Scientist: A histidine catches my eye, standing with two others on the helical face of our target, a DUF4142 domain-containing protein from Pseudomonadota.

The target sequence is: MRHFPTSFAVAVTLSALALPAFAADQPSDPQIAHIAYTAGDIDVKAGQLALEKSQNKAVRAFASDMVRDHKAVNDKALALVKKLNVTPEDNGTSKALSDQAAQKHDELSKLSGAAFDKAYVENEVAFHKTVDGALETTLIPSSSNSELKGLLQTGLKIFQGHLAHAEHLASTLK

The starting minibinder is: QEEMSDEEEAEEILFEVLGLIKDIAEILKSEEDKEELFDLYEEFQEYLEEGNLKEAKKYLRKFKKMLKEAQ

The predicted pose of the binder on its target:
Amino acid sequence: MRHFPTSFAVAVTLSALALPAFAADQPSDPQIAHIAYTAGDIDVKAGQLALEKSQNKAVRAFASDMVRDHKAVNDKALALVKKLNVTPEDNGTSKALSDQAAQKHDELSKLSGAAFDKAYVENEVAFHKTVDGALETTLIPSSSNSELKGLLQTGLKIFQGHLAHAEHLASTLK
Amino acid sequence: QEEMSDEEEAEEILFEVLGLIKDIAEILKSEEDKEELFDLYEEFQEYLEEGNLKEAKKYLRKFKKMLKEAQ
């Protein structure tokens, strides 16, 4: 009982799954498309939660922007993969992003009022920094199709604009 | 030869504005100036959501001017 169920296996398993899958894998174009779409969809769902829970005007305006802007980018991504006859391919990175987002969504769902607003905006800052890093270091450099690379570069600019907005908003929340 | 739809034009304007917002926010030194920037951005978004491209383009030109003056 004392060695098997509680401490070491869970911690080691979690660390190994998160880091090696993303860092070690050079994603193909179908995997990159899946990762990019997944990231946009995560943020749409987070924004929708904020529109359900927040009564803060600035937070709601930001959340509305997240929903609309990421849907627009994801629609362009879907149109591109159809044009290229590419089927987005699930992968360890998309799964890790989705699992982490599901856990954060559950945590945010339990908050309300100012605590929700602060946690949502701080999560948006952290998430956008993570995706910007992945785009710069991995997704854009690994992409081979020029139209996909162009869309990823456009996506990076969009995420950077959103990050600047989220950082300002975080600075105003108490 | 293809004409750009209103939807495609709105997306181009949005994407260009978001890049400008990033560049301007990096240069602005005061939180008051950043507050004004993001107030203007939300006004722009309201026009874009309404499909009012004429007004949205006025904001695009305003952001370009703001970046040029901040440099």

How do they meet?

Colleague: Every structure and binding outcome here comes from a model, not a measurement. That histidine is the target's His168. The binder's second helix lays Phe38 against it and the target's Ala164 and His165, while its first helix sets Phe15 and Leu18 against the target's Ile158. Each round alters the template, meaning the best design so far.

Scientist: Would Y41F be preferred over the starting template?

Colleague: No, the template is predicted to bind better. The binder's residue 41 still rests on the target's His165, but without its hydroxyl it loses the hydrogen bond to the target's Asp69, which probably matters in this setting.

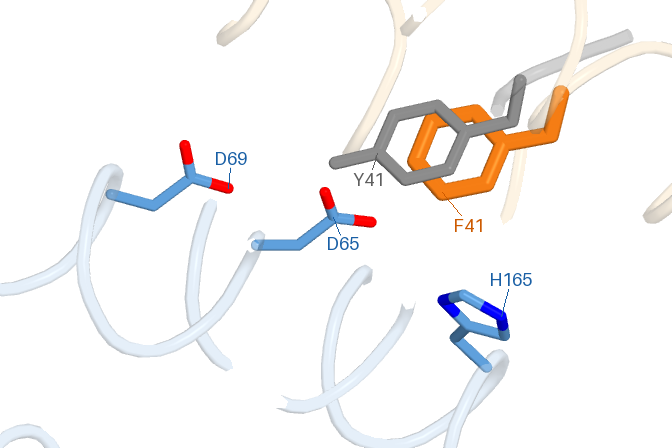
Y41F near the target's Asp65, Asp69 and His165, with the old side chain gray, the new one orange and target residues blue. Each close-up shows one of several predicted models, with close polar atoms joined by dashes; the text counts only contacts that most of the models share.

Scientist: Would E31G+E42D be expected to raise or lower binding?

Colleague: Lower it, the model predicts. The binder's Glu31 hydrogen-bonds to the target's His168 and Ser171, whereas glycine only grazes His168. Aspartate at 42 keeps a negative charge near the target's Asp65. The lost bonds are a plausible cause, though the substitutions come together.

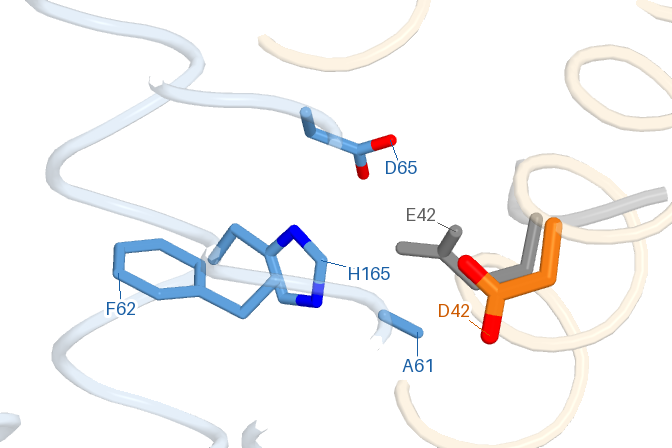
E42D with the target's Ala61, Phe62, Asp65 and His165.

Scientist: How does Y41W compare with the template?

Colleague: It probably underperforms. Tryptophan lies against the target's Asp65 and hydrogen-bonds to it, giving up tyrosine's contacts with Asp69 and His165. The binder's Leu18 also leaves the target's His162, so the larger ring may fit poorly.

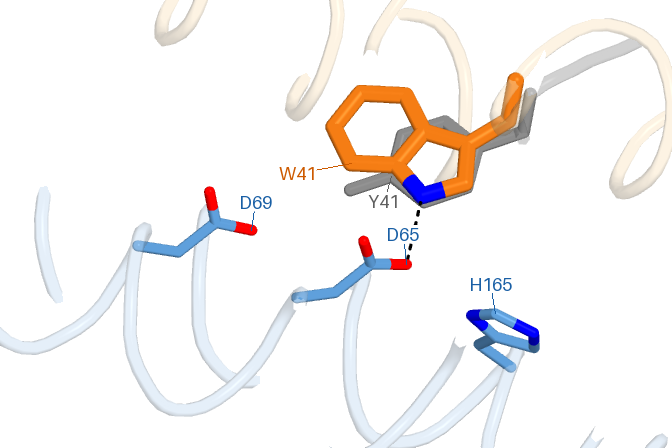
Y41W with the target's Asp65, Asp69 and His165.

Scientist: Is E31L+E49D beneficial, detrimental or neutral?

Colleague: Detrimental, by prediction. Leucine cannot make the hydrogen bonds of the binder's Glu31, and a shorter acid at 49 might miss the salt bridge to the target's Arg68. The model cannot place this variant reliably, so both explanations are tentative.

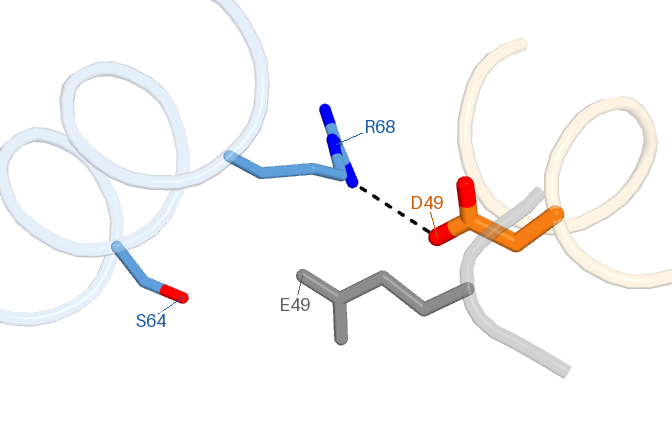
E49D with the target's Ser64 and Arg68.

Scientist: After E35Q, is the binder predicted to attach better?

Colleague: Yes, it is expected to, and this becomes the template. Like glutamate, glutamine leans on the target's His168 and hydrogen-bonds to it. The contacts don't explain the gain, though shedding a charge from a very acidic helix may help.

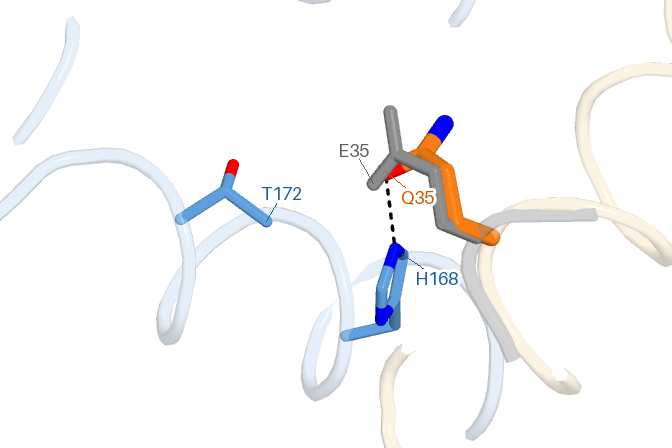
E35Q with the target's His168 and Thr172.

Scientist: Does F38K improve the modelled affinity?

Colleague: No, predicted affinity drops sharply, and no dependable binding arrangement emerges. The binder's Phe38 covers the target's Ala164, His165 and His168. A flexible, charged lysine is presumably a poor replacement for that broad, nonpolar ring.

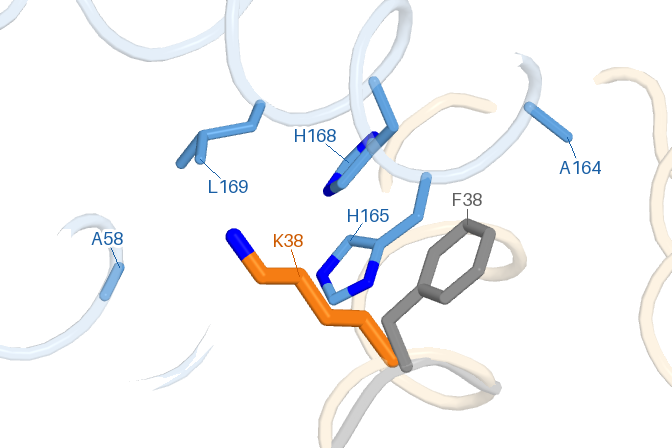
F38K, laid onto the earlier design's pose, with the target's Ala164, His165 and His168.

Scientist: Would Q35T+F38P be favored over the template?

Colleague: No, the template is predicted to bind far better, and the variant's placement is uncertain. Threonine shortens the side chain reaching for the target's His168, while proline removes the ring and tends to disrupt helices. Either could contribute.

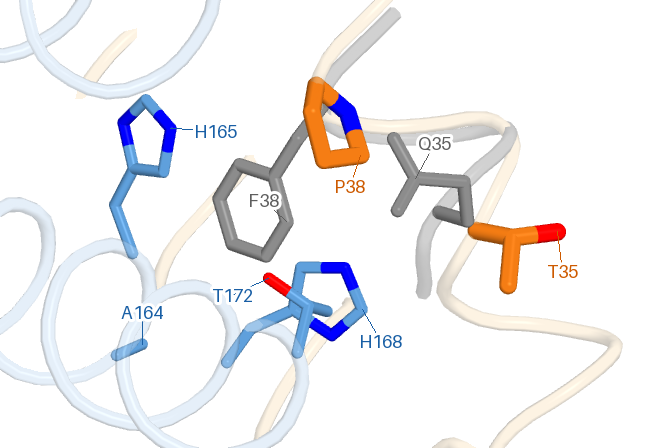
Q35T+F38P, laid onto the earlier design's pose, with the target's Ala164, His165, His168 and Thr172.

Scientist: Is L14H+K22Y predicted to raise or lower binding?

Colleague: It is expected to raise it, and both substitutions are carried forward. Where leucine merely touches the target's Asp69, histidine hydrogen-bonds to it and rests against Asp65. Tyrosine, like lysine, lies on the target's Gln160, but offers a flatter surface. The binder's Tyr41 switches its hydrogen bond from Asp69 to Asp65, and its Glu46 gains a salt bridge to the target's Lys57. Neither substitution can take sole credit.

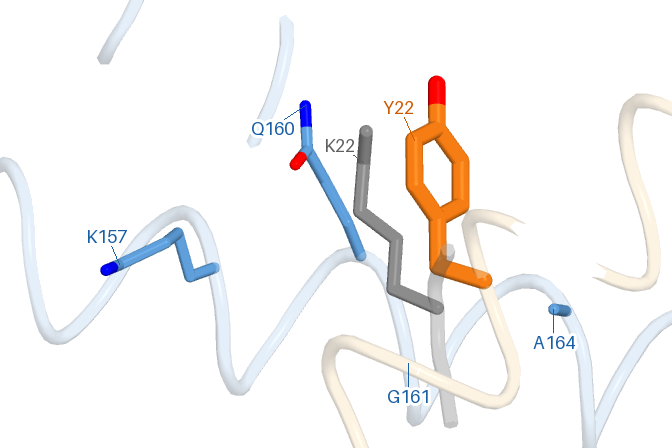
K22Y with the target's Lys157, Gln160, Gly161 and Ala164.

Scientist: How does F38H+E46Q fare?

Colleague: It probably falls far below the template, with no trustworthy fit to the target. Histidine keeps a ring at the binder's position 38, but a smaller, more polar one, and glutamine cannot form the salt bridge to the target's Lys57. Given the lysine result, I suspect position 38.

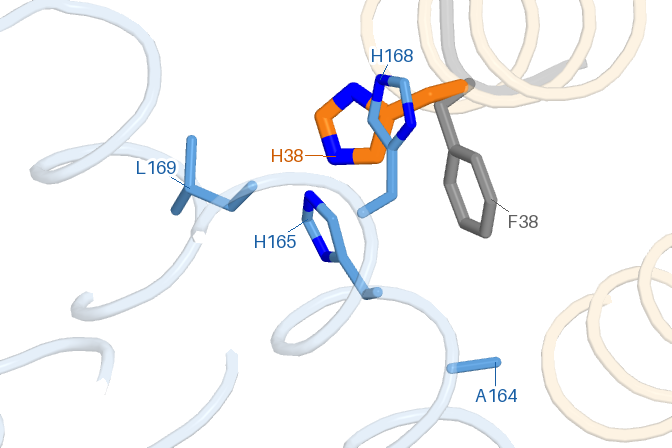
F38H, laid onto the earlier design's pose, with the target's Ala164, His165, His168 and Leu169.

Scientist: What label would you give Y41F+E46D?

Colleague: Beneficial, as modelled, so this is the new template. Phenylalanine stays on the target's His165 but drops the hydrogen bond to Asp65, and aspartate loses the bridge to the target's Lys57. Those losses don't explain a gain. Y41F alone hurts in the starting design, but the binder's His14 now bonds to the target's Asp69, perhaps making the hydroxyl dispensable. E46D could also be responsible.

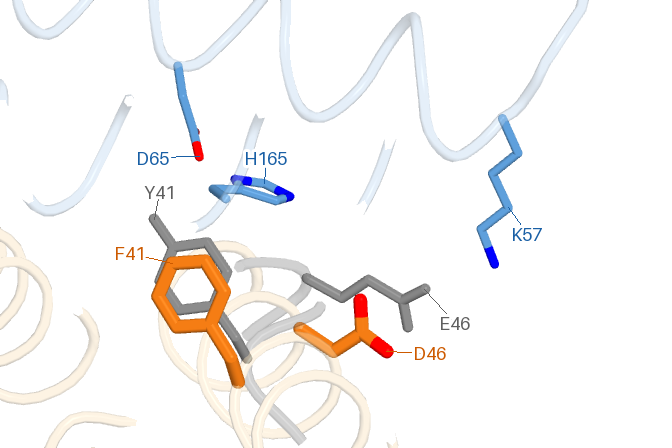
Y41F+E46D with the target's Lys57, Asp65 and His165.

Scientist: With Y22K+L48Y, is it predicted to attach better than before?

Colleague: No, it is expected to attach much less well. Lysine still touches the target's Gln160, and tyrosine at 48 reaches the target's Arg68, where leucine has no lasting contact. The binder's Glu49 gains a salt bridge to Arg68, while its Asp23 loses one to the target's Lys157. Added contacts need not make a better interface.

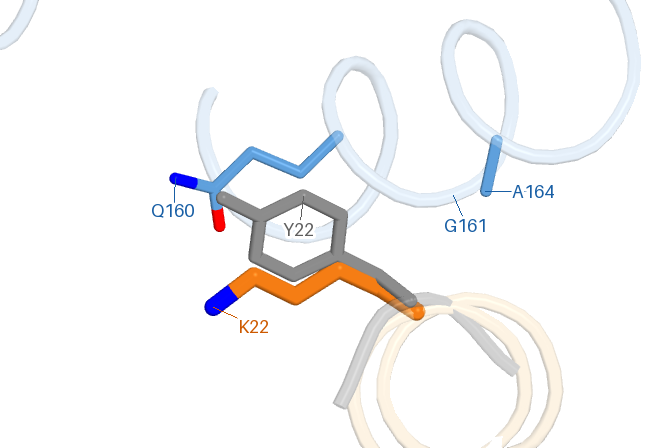
Y22K with the target's Gln160, Gly161 and Ala164.

Scientist: Does E42D alone improve the predicted affinity?

Colleague: No, computed affinity is about steady, and the template stays. Neither acid keeps contact with the target here. That points toward E31G as the trouble in the earlier pair, although the template has since changed.

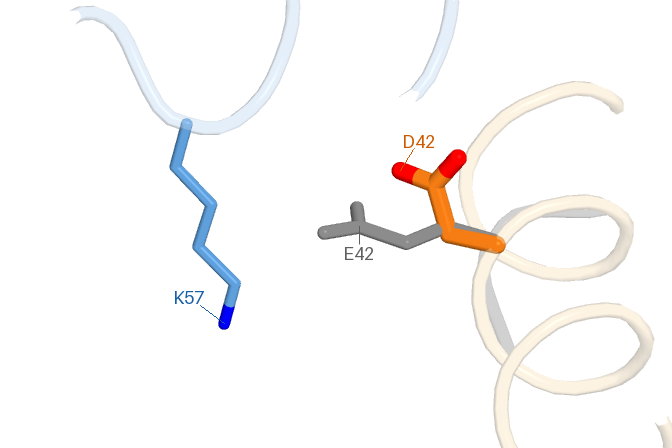
E42D with the target's Lys57.

Scientist: Would E3P+Y22K be preferred?

Colleague: No, the model favors the template. The binder's position 3 sits in a loop and makes no lasting target contact with either residue. Lysine again replaces tyrosine on the target's Gln160, so the ring probably matters, though proline could have an indirect effect.

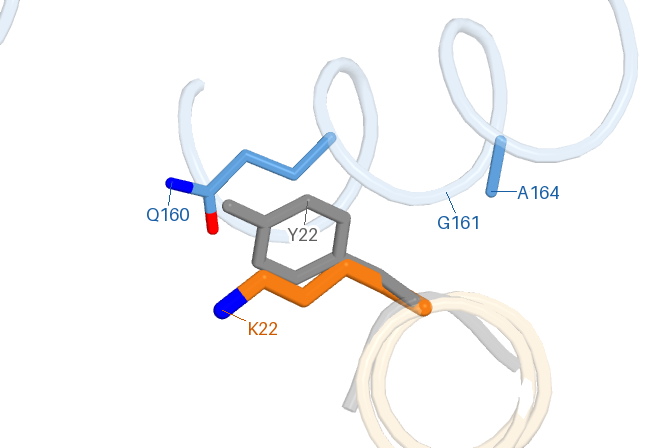
Y22K with the target's Gln160, Gly161 and Ala164.

Scientist: Would Q45S+L67K push predicted binding up or down?

Colleague: Neither; it is expected to stay about the same, so we keep the template. Serine loses glutamine's hydrogen bond to the target's Asp65, which therefore seems expendable. Position 67, on the binder's third helix, engages the target neither before nor after.

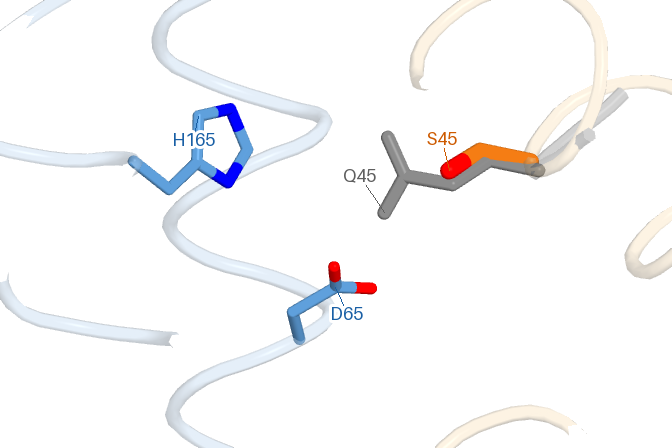
Q45S with the target's Asp65 and His165.

Scientist: How does G19R+F41D measure up?

Colleague: It probably performs far worse. Arginine presses against the target's Lys157, which glycine only brushes, while aspartate abandons the target's His165 and sits near Asp65. Both bring like charges together, a plausible penalty. The binder's Leu18 also loses the target's Gly161 and His162.

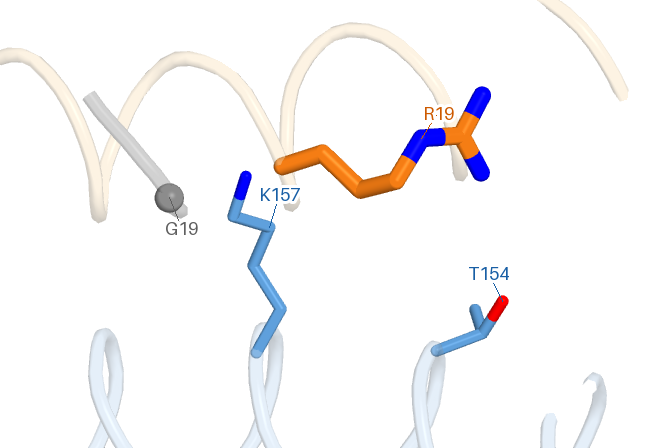
G19R with the target's Thr154 and Lys157.

Scientist: Which design comes out best overall?

Colleague: The one carrying L14H+K22Y+E35Q+Y41F+E46D. It is predicted to bind far better than the start, with a confidently modelled interface.

Its sequence is: QEEMSDEEEAEEIHFEVLGLIYDIAEILKSEEDKQELFDLFEEFQDYLEEGNLKEAKKYLRKFKKMLKEAQ

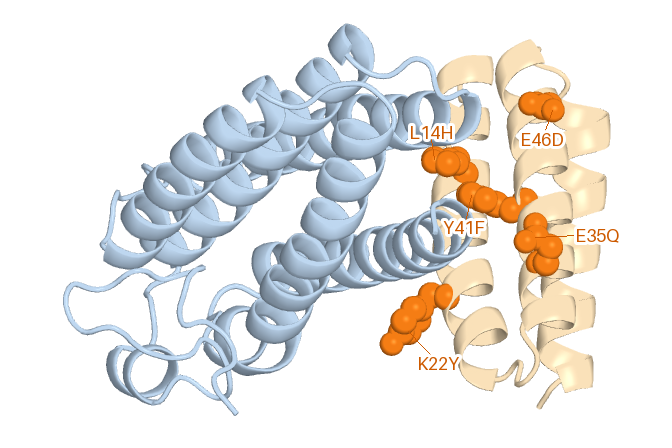
The final complex, with the target pale blue, the binder pale orange and side chains that differ from the start as orange spheres.

Scientist: So what does this target want from a binder?

Colleague: The predictions favor aromatic rings along its histidine-bearing helix: above all the binder's Phe38 over Ala164, His165 and His168, then Phe41 on His165 and probably Tyr22 on Gln160. The binder's Phe15 and Leu18, never varied, add nonpolar cover over the target's Ile158, Gly161 and His162.

Around these, the favored design hydrogen-bonds to the target's Asp69 through His14, and pairs its Glu11 and Asp23 with the target's Lys76 and Lys157. Glutamine is preferred to glutamate at the binder's position 35, although it shows no steady contact in the final model. Positions 42, 45 and 67 look tolerant.

The predictions argue against replacing the binder's Phe38 with anything tried here, or putting tryptophan at 41. Less firmly, since the evidence comes from paired substitutions, they discourage removing its Glu31 or placing like charges beside the target's Asp65 and Lys157.